# Side-chain swaps in a minibinder against a ComFB family protein

Target, a late competence development ComFB family protein from Eubacteriales (possibly a single domain): MQLKNYMEEVVASVIKRVLKDANCCTCEKCINDVTAIALNNLPPRYIVTEEGELYLKFREIQQQYEVDAIAAILRAAEIVKKNPRHA

Starting binder, 91 residues: ESFLELARRYYRKYRNAFDKAFDRFLKKAKERGVEDAEAIALIAAFNLAIELDKLGLSDDMAERVINALSDETFDEFVEQALEILEELEEE

The site is mostly helical. On the target, Val67, Ile70, Ala71 and Leu74 form a nonpolar strip bordered by Gln63, Gln64, Glu66, Asp68, Arg75 and Glu78. Arg17, Val18 and Asp21 lie on another helix, and Arg45 in a loop. The binder approaches with helices 3, 4 and 5 and their connecting loops.

All structures and binding outcomes here are computed, not measured. Each variant is built on, and compared with, the best design so far, called the baseline.

## Helix 5 and target Gln63

Against the target, the Glu76Gly form is predicted to perform better than the baseline. The binder's Glu76, in helix 5, rests against target Gln63, whereas glycine only grazes it. Lost contact does not itself explain a gain, but removing the side chain may let the helix settle closer. The swap is carried forward.

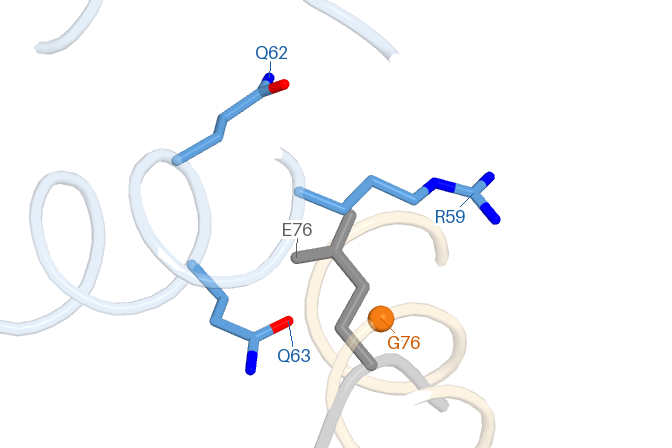
Glu76Gly beside target Arg59, Gln62 and Gln63, with the old side chain in gray, the new one in orange and target residues in blue. Throughout, dashed lines are the polar contacts of just the one model drawn; only those that persist from model to model count as bonds in the text.

In the modelling, Arg32Trp with Phe77Leu appears to compromise binding. Binder position 32, in helix 2, stays off the target in both forms. In helix 5, Phe77 spans target Gln63 and Val67, while leucine reaches only Gln63. Uncovering the valine is a plausible cause, although the swaps are not tested separately. Neither is kept.

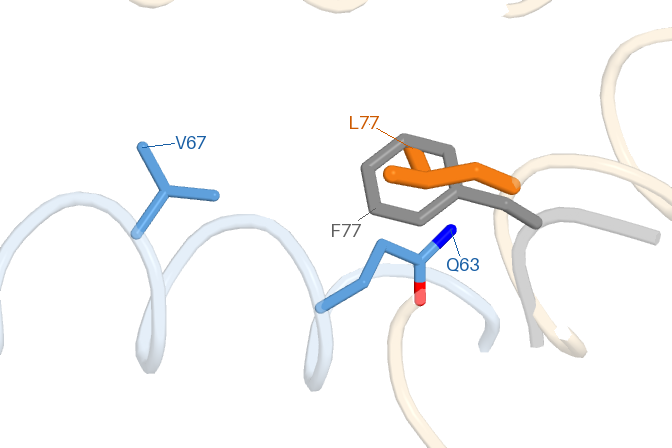
Phe77Leu with target Gln63 and Val67.

## The nonpolar strip and its edges

The variant combining Leu57Gln, Met61Asn and Val65Phe probably binds worse, according to the prediction. The binder's loop residue Gln57 keeps its contact with target Ala71 and adds a hydrogen bond to that backbone. In helix 4, Asn61 stays against target Leu74 and bonds to Glu78, while Phe65 extends the valine's coverage of target Val67, Ile70 and Ala71 to Leu74. However, binder Arg64 loses its salt bridge to target Glu78, and other contacts shift. The new bonds may not repay placing polar groups against nonpolar surface, or the ring may crowd it. The baseline stands.

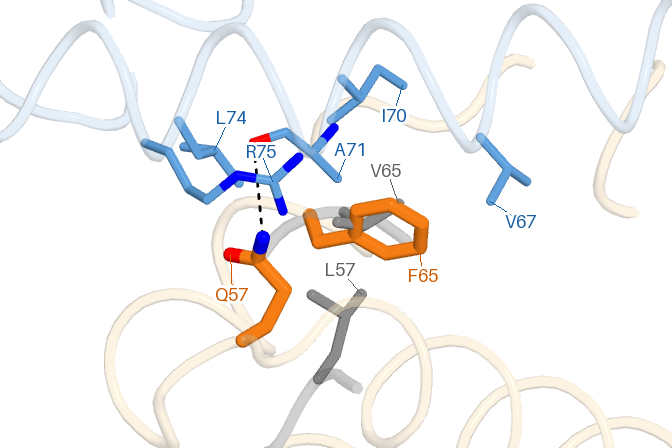
Val65Phe and Leu57Gln with target Val67, Ile70, Ala71, Leu74 and Arg75.

With Leu55Phe in place, the binder is expected to bind about the same. At this helix 3 position, the ring trades target Val67 for Leu42 and Ala71, keeping the Asp68 contact and the backbone hydrogen bond to Arg75. Binder Leu52 gains contact with the strip while Leu57, Val65 and Leu69 each lose some, so the changes may cancel. Leucine stays.

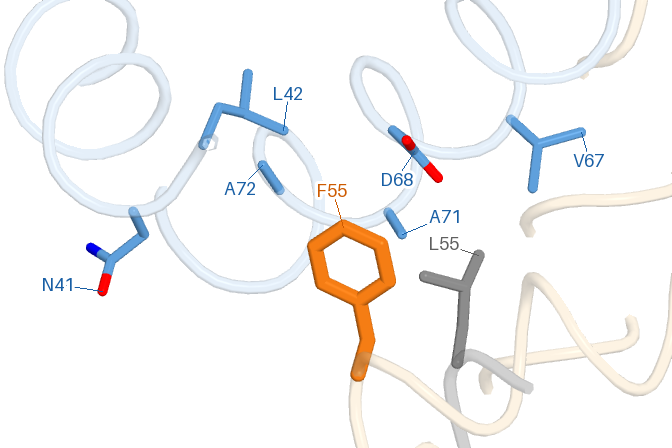
Leu55Phe with target Leu42, Val67, Asp68 and Ala71.

The form carrying Val65Tyr and Leu69Lys is predicted to perform far worse than the baseline, and it cannot be placed reliably on the target. In the baseline, binder Val65 covers target Val67, Ile70 and Ala71, and Leu69, in the following loop, covers Glu66, Val67 and Ile70. A bulky phenol and a charged amine probably suit this nonpolar core poorly, but their effects cannot be separated. Both are dropped.

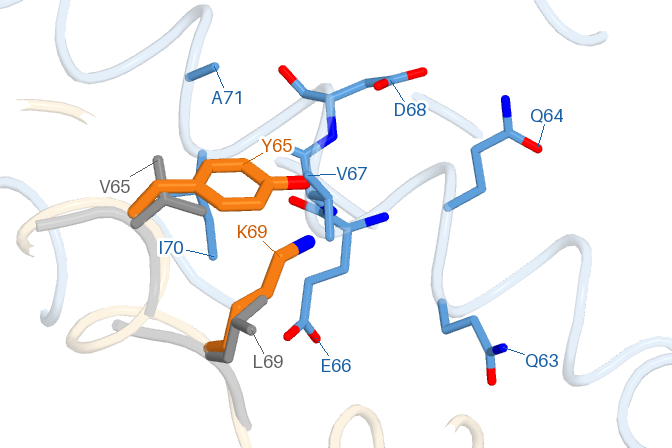
Val65Tyr and Leu69Lys laid onto the earlier design's pose, near target Glu66, Val67, Ile70 and Ala71.

Ala68Gln appears neutral for computed binding. The binder's Ala68, in helix 4, touches target Ile70 and makes a backbone hydrogen bond to Arg17. Glutamine keeps both, reaches target Val18 and hydrogen-bonds to Asp21, while binder Leu69 loses target Ile70. There is evidently room for a longer side chain, but this polar one brings no net gain and is not kept.

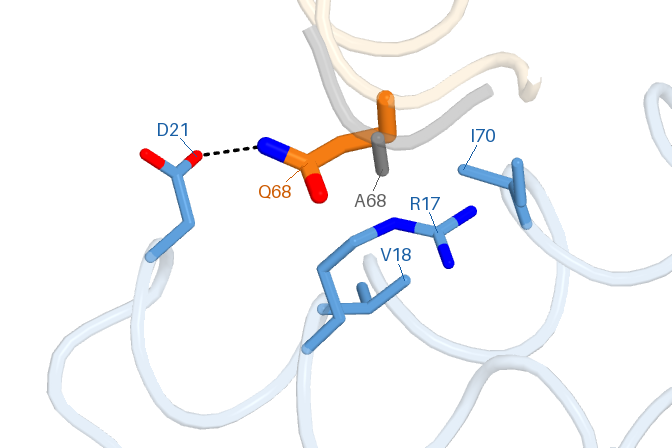
Ala68Gln with target Arg17, Val18, Asp21 and Ile70.

## The polar border

The Thr73Ala and Glu91Gln variant is modelled as probably binding better. Binder position 91, at the chain's end, does not engage the target. In helix 5, Ala73 stays against target Gln63 but gives up the threonine's hydrogen bond to Glu66. Binder Gly76 gains a backbone hydrogen bond to target Gln63, while binder Arg64 loses its bridge to Glu78. A closer approach of helix 5 could explain the result, though neither swap is isolated. Both enter the baseline.

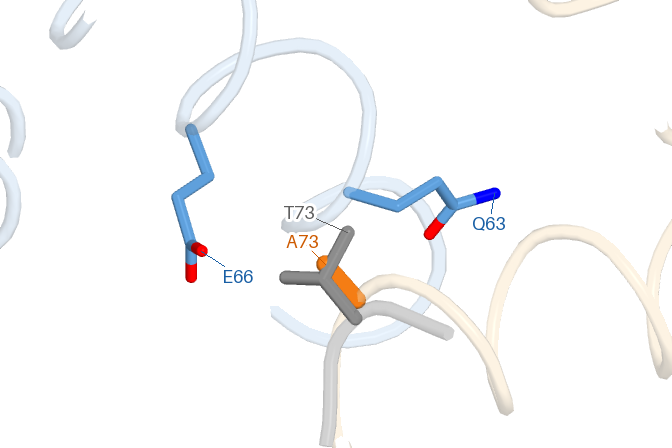
Thr73Ala with target Gln63 and Glu66.

With Phe46Val and Glu51Arg in helix 3, the binder plausibly binds better, as computed. Its position 46 makes no lasting target contact in either form. Its Glu51 lies against target Gln64 and Val67, close to the similarly negative Asp68. Arginine gives up that packing and forms a salt bridge with Asp68, despite approaching the target's positive Arg45. The bridge from binder Arg64 to target Glu78 also returns. Turning repulsion into attraction is the likeliest explanation, although Val46 may contribute. Both swaps are retained.

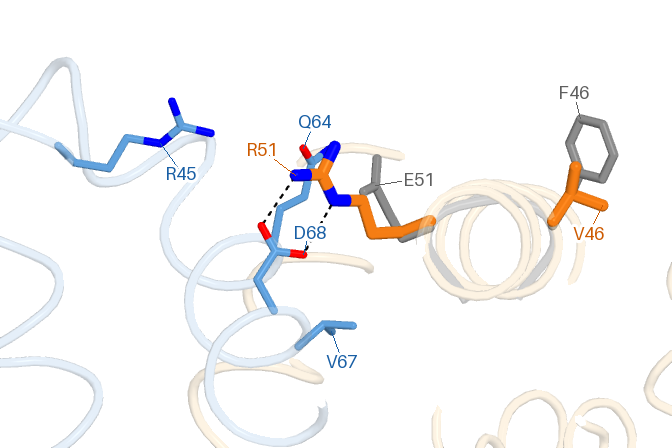
Glu51Arg and Phe46Val with target Arg45, Gln64, Val67 and Asp68.

The Gln80His form is predicted to perform on a par with the baseline. The binder's Gln80, in helix 5, hydrogen-bonds to target Gln63, which histidine hardly reaches. This peripheral bond seems to add little, perhaps because water can replace it. Glutamine stays.

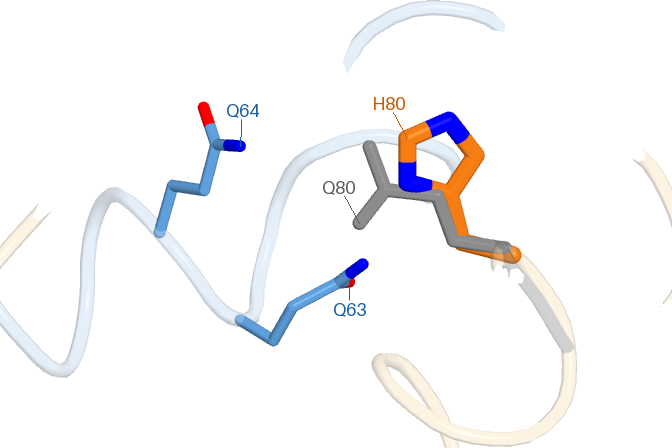
Gln80His with target Gln63 and Gln64.

## Around target Val67 and Ile70

In the calculations, Leu55Met appears neutral for binding. Methionine preserves the leucine's contacts with target Val67 and Asp68 and its backbone bond to Arg75, and adds Ala71. Binder Arg51 gains a hydrogen bond to target Gln64. One nonpolar side chain seems to serve as well as the other, and the baseline is unchanged.

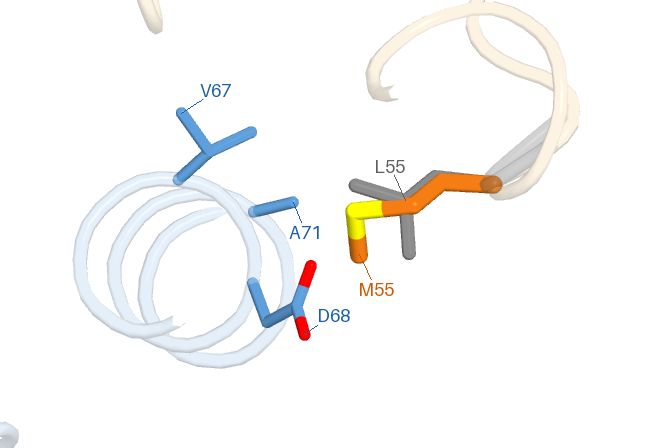
Leu55Met with target Val67, Asp68 and Ala71.

The variant pairing Leu55Met with Phe77Val is predicted to bind far worse. The binder's Phe77 covers target Gln63, Gln64 and Val67, but valine touches only Gln63. Binder Met55 now lacks contact with target Val67 and Asp68, Arg51 loses its salt bridge, and Gly76 and Gln80 lose their bonds to target Gln63. Since Leu55Met alone is neutral, Phe77Val is the likely cause, which suggests that the ring also holds its neighbours in position. The pair is discarded.

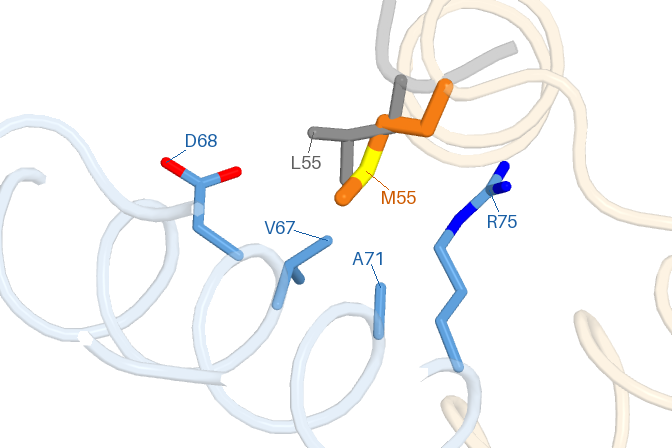
Leu55Met with target Val67, Asp68, Ala71 and Arg75.

With Arg32Leu, Leu52Phe and Ala68Leu in place, the binder is expected to bind better. Its position 32 remains off the target. In helix 3, Phe52 presses against target Val67, which leucine only brushes. Binder Leu68 keeps the backbone bond to target Arg17 and extends the alanine's packing from Ile70 to Arg17, Val18, Asp21 and Leu74. Binder Arg64 loses its bridge to target Glu78, and binder Leu69 loses target Ile70. Greater nonpolar burial probably outweighs these losses, though no single swap can be credited. All three are carried forward.

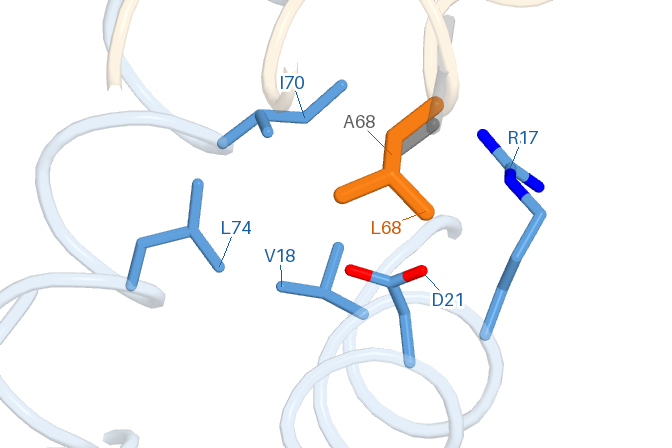
Ala68Leu with target Arg17, Val18, Asp21, Ile70 and Leu74.

The Leu69Asn form is predicted to perform far worse than the baseline. The binder's loop leucine lies against target Glu66 and Val67, whereas asparagine only skims these and Arg17 and Ile70. Binder Leu48 and Ala73 also lose contact with target Val67 and Gln63, respectively. This single swap points to a need for nonpolar bulk at position 69, consistent with the earlier lysine variant. Leucine stays.

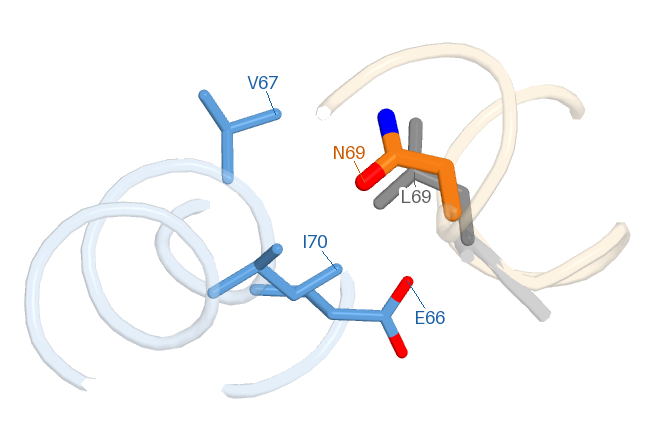
Leu69Asn with target Glu66, Val67 and Ile70.

## The rim and the supporting helices

Together, Arg51Phe, Gly56Ala and Ala73Val appear to compromise modelled binding. Binder Phe51 lies against target Gln64 and Val67 but cannot form the salt bridge to Asp68. Ala56, in the loop after helix 3, loses the glycine's backbone bond to target Arg75. Val73 spreads from target Gln63 onto Gln62 and Glu66, while binder Leu48 and Phe52 lose target Val67 and Leu69 loses Glu66. Added bulk at the rim may displace the core, and the lost polar bonds may also matter. None is kept.

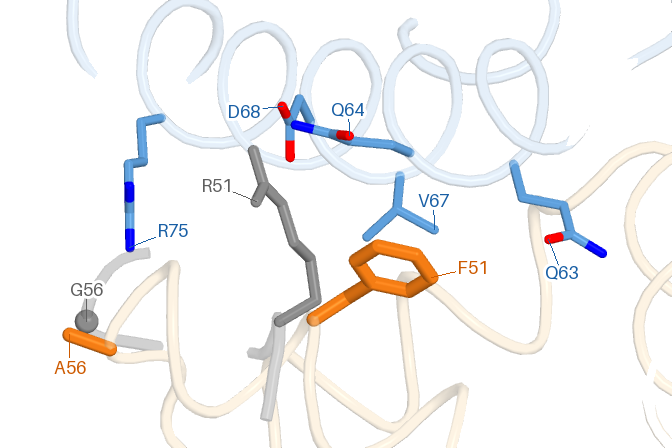
Arg51Phe and Gly56Ala with target Gln64, Val67, Asp68 and Arg75.

On the current baseline, the Leu55Phe variant is predicted to bind about equally. The ring keeps the leucine's contact with target Asp68 and backbone bond to Arg75, and adds Leu42, Ala71 and Ala72. Binder Arg51 gains a hydrogen bond to target Gln64. The contacts do not explain why this brings no gain. Leucine is retained.

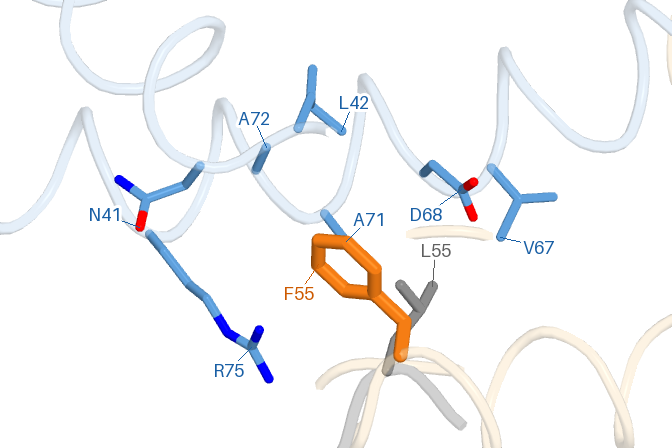
Leu55Phe with target Leu42, Asp68, Ala71, Ala72 and Arg75.

With Leu26Tyr and Leu82Glu in place, computed binding is about the same. These binder positions, in helices 2 and 5, do not engage the target before or after, which fits the result. The baseline stands.

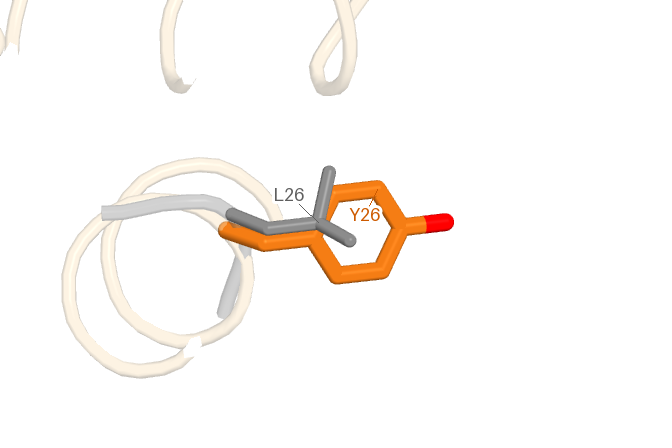
Leu26Tyr, with no target residue close enough to be drawn.

The form with Leu68Met and Gly76Thr is predicted to perform worse than the baseline. Binder Met68 retains the backbone bond to target Arg17 and contact with Val18, Asp21, Ile70 and Leu74, but no longer packs against Arg17. Thr76 loses the glycine's backbone bond to target Gln63. Either swap could be responsible, although glycine's earlier advantage over glutamate suggests that position 76 has little room. Both are dropped.

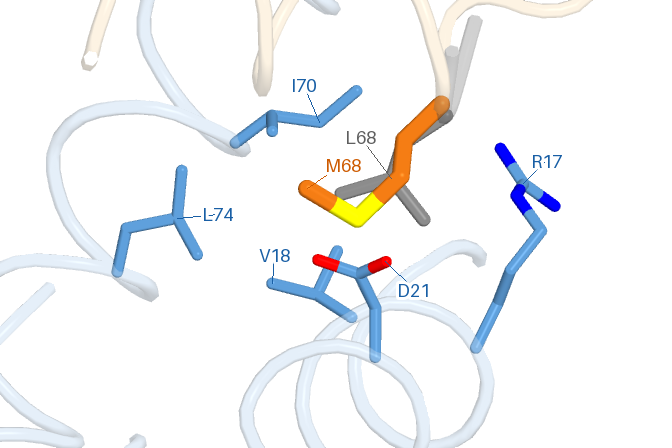
Leu68Met with target Arg17, Val18, Asp21, Ile70 and Leu74.

## The best design and what the target favors

The best design carries Arg32Leu, Phe46Val, Glu51Arg, Leu52Phe, Ala68Leu, Thr73Ala, Glu76Gly and Glu91Gln. It is predicted to bind far better than the start, with a confidently modelled interface.

Its sequence: ESFLELARRYYRKYRNAFDKAFDRFLKKAKELGVEDAEAIALIAAVNLAIRFDKLGLSDDMAERVINLLSDEAFDGFVEQALEILEELEEQ

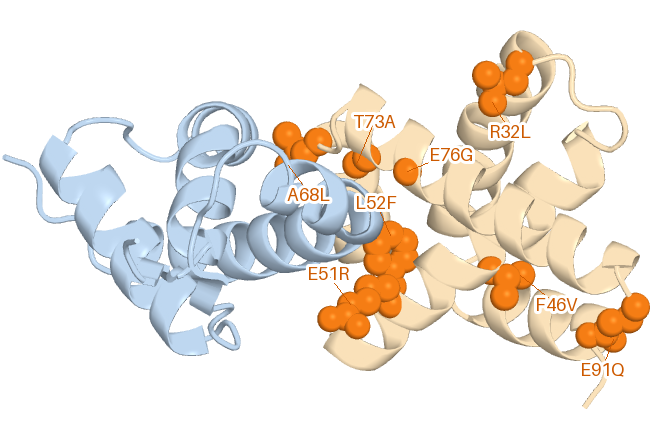
The whole final complex, with the target in pale blue, the binder in pale orange and side chains that differ from the start as orange spheres.

The predictions favor nonpolar cover for the target's strip. Binder Leu48, Phe52, Val65, Leu69 and Phe77 surround target Val67, Leu57 meets Ala71, and Met61 meets Leu74. The evidence is strongest for leucine at binder position 69 and an aromatic ring at 77. Binder Leu68 links the strip to target Arg17, Val18 and Asp21, though it arrives with other swaps. Binder position 55 accepts leucine, methionine or phenylalanine about equally.

At the border, the predictions favor arginine at binder position 51 opposite target Asp68, and small residues, Ala73 and Gly76, facing target Gln63. Of these, only Gly76 is tested alone. The best design also has hydrogen bonds from the binder's Leu55 and Gly56 backbone to target Arg75 and from binder Ser70 to target Glu66, plus a salt bridge from binder Arg64 to target Asp21.

The predictions argue against polar side chains at binder position 69 and smaller ones at 77. More tentatively, they disfavor a negative charge near target Asp68 and added bulk at binder positions 56, 65, 73 and 76. Extra hydrogen bonds at the rim do not reliably improve predicted binding, particularly when cover of target Val67 is lost.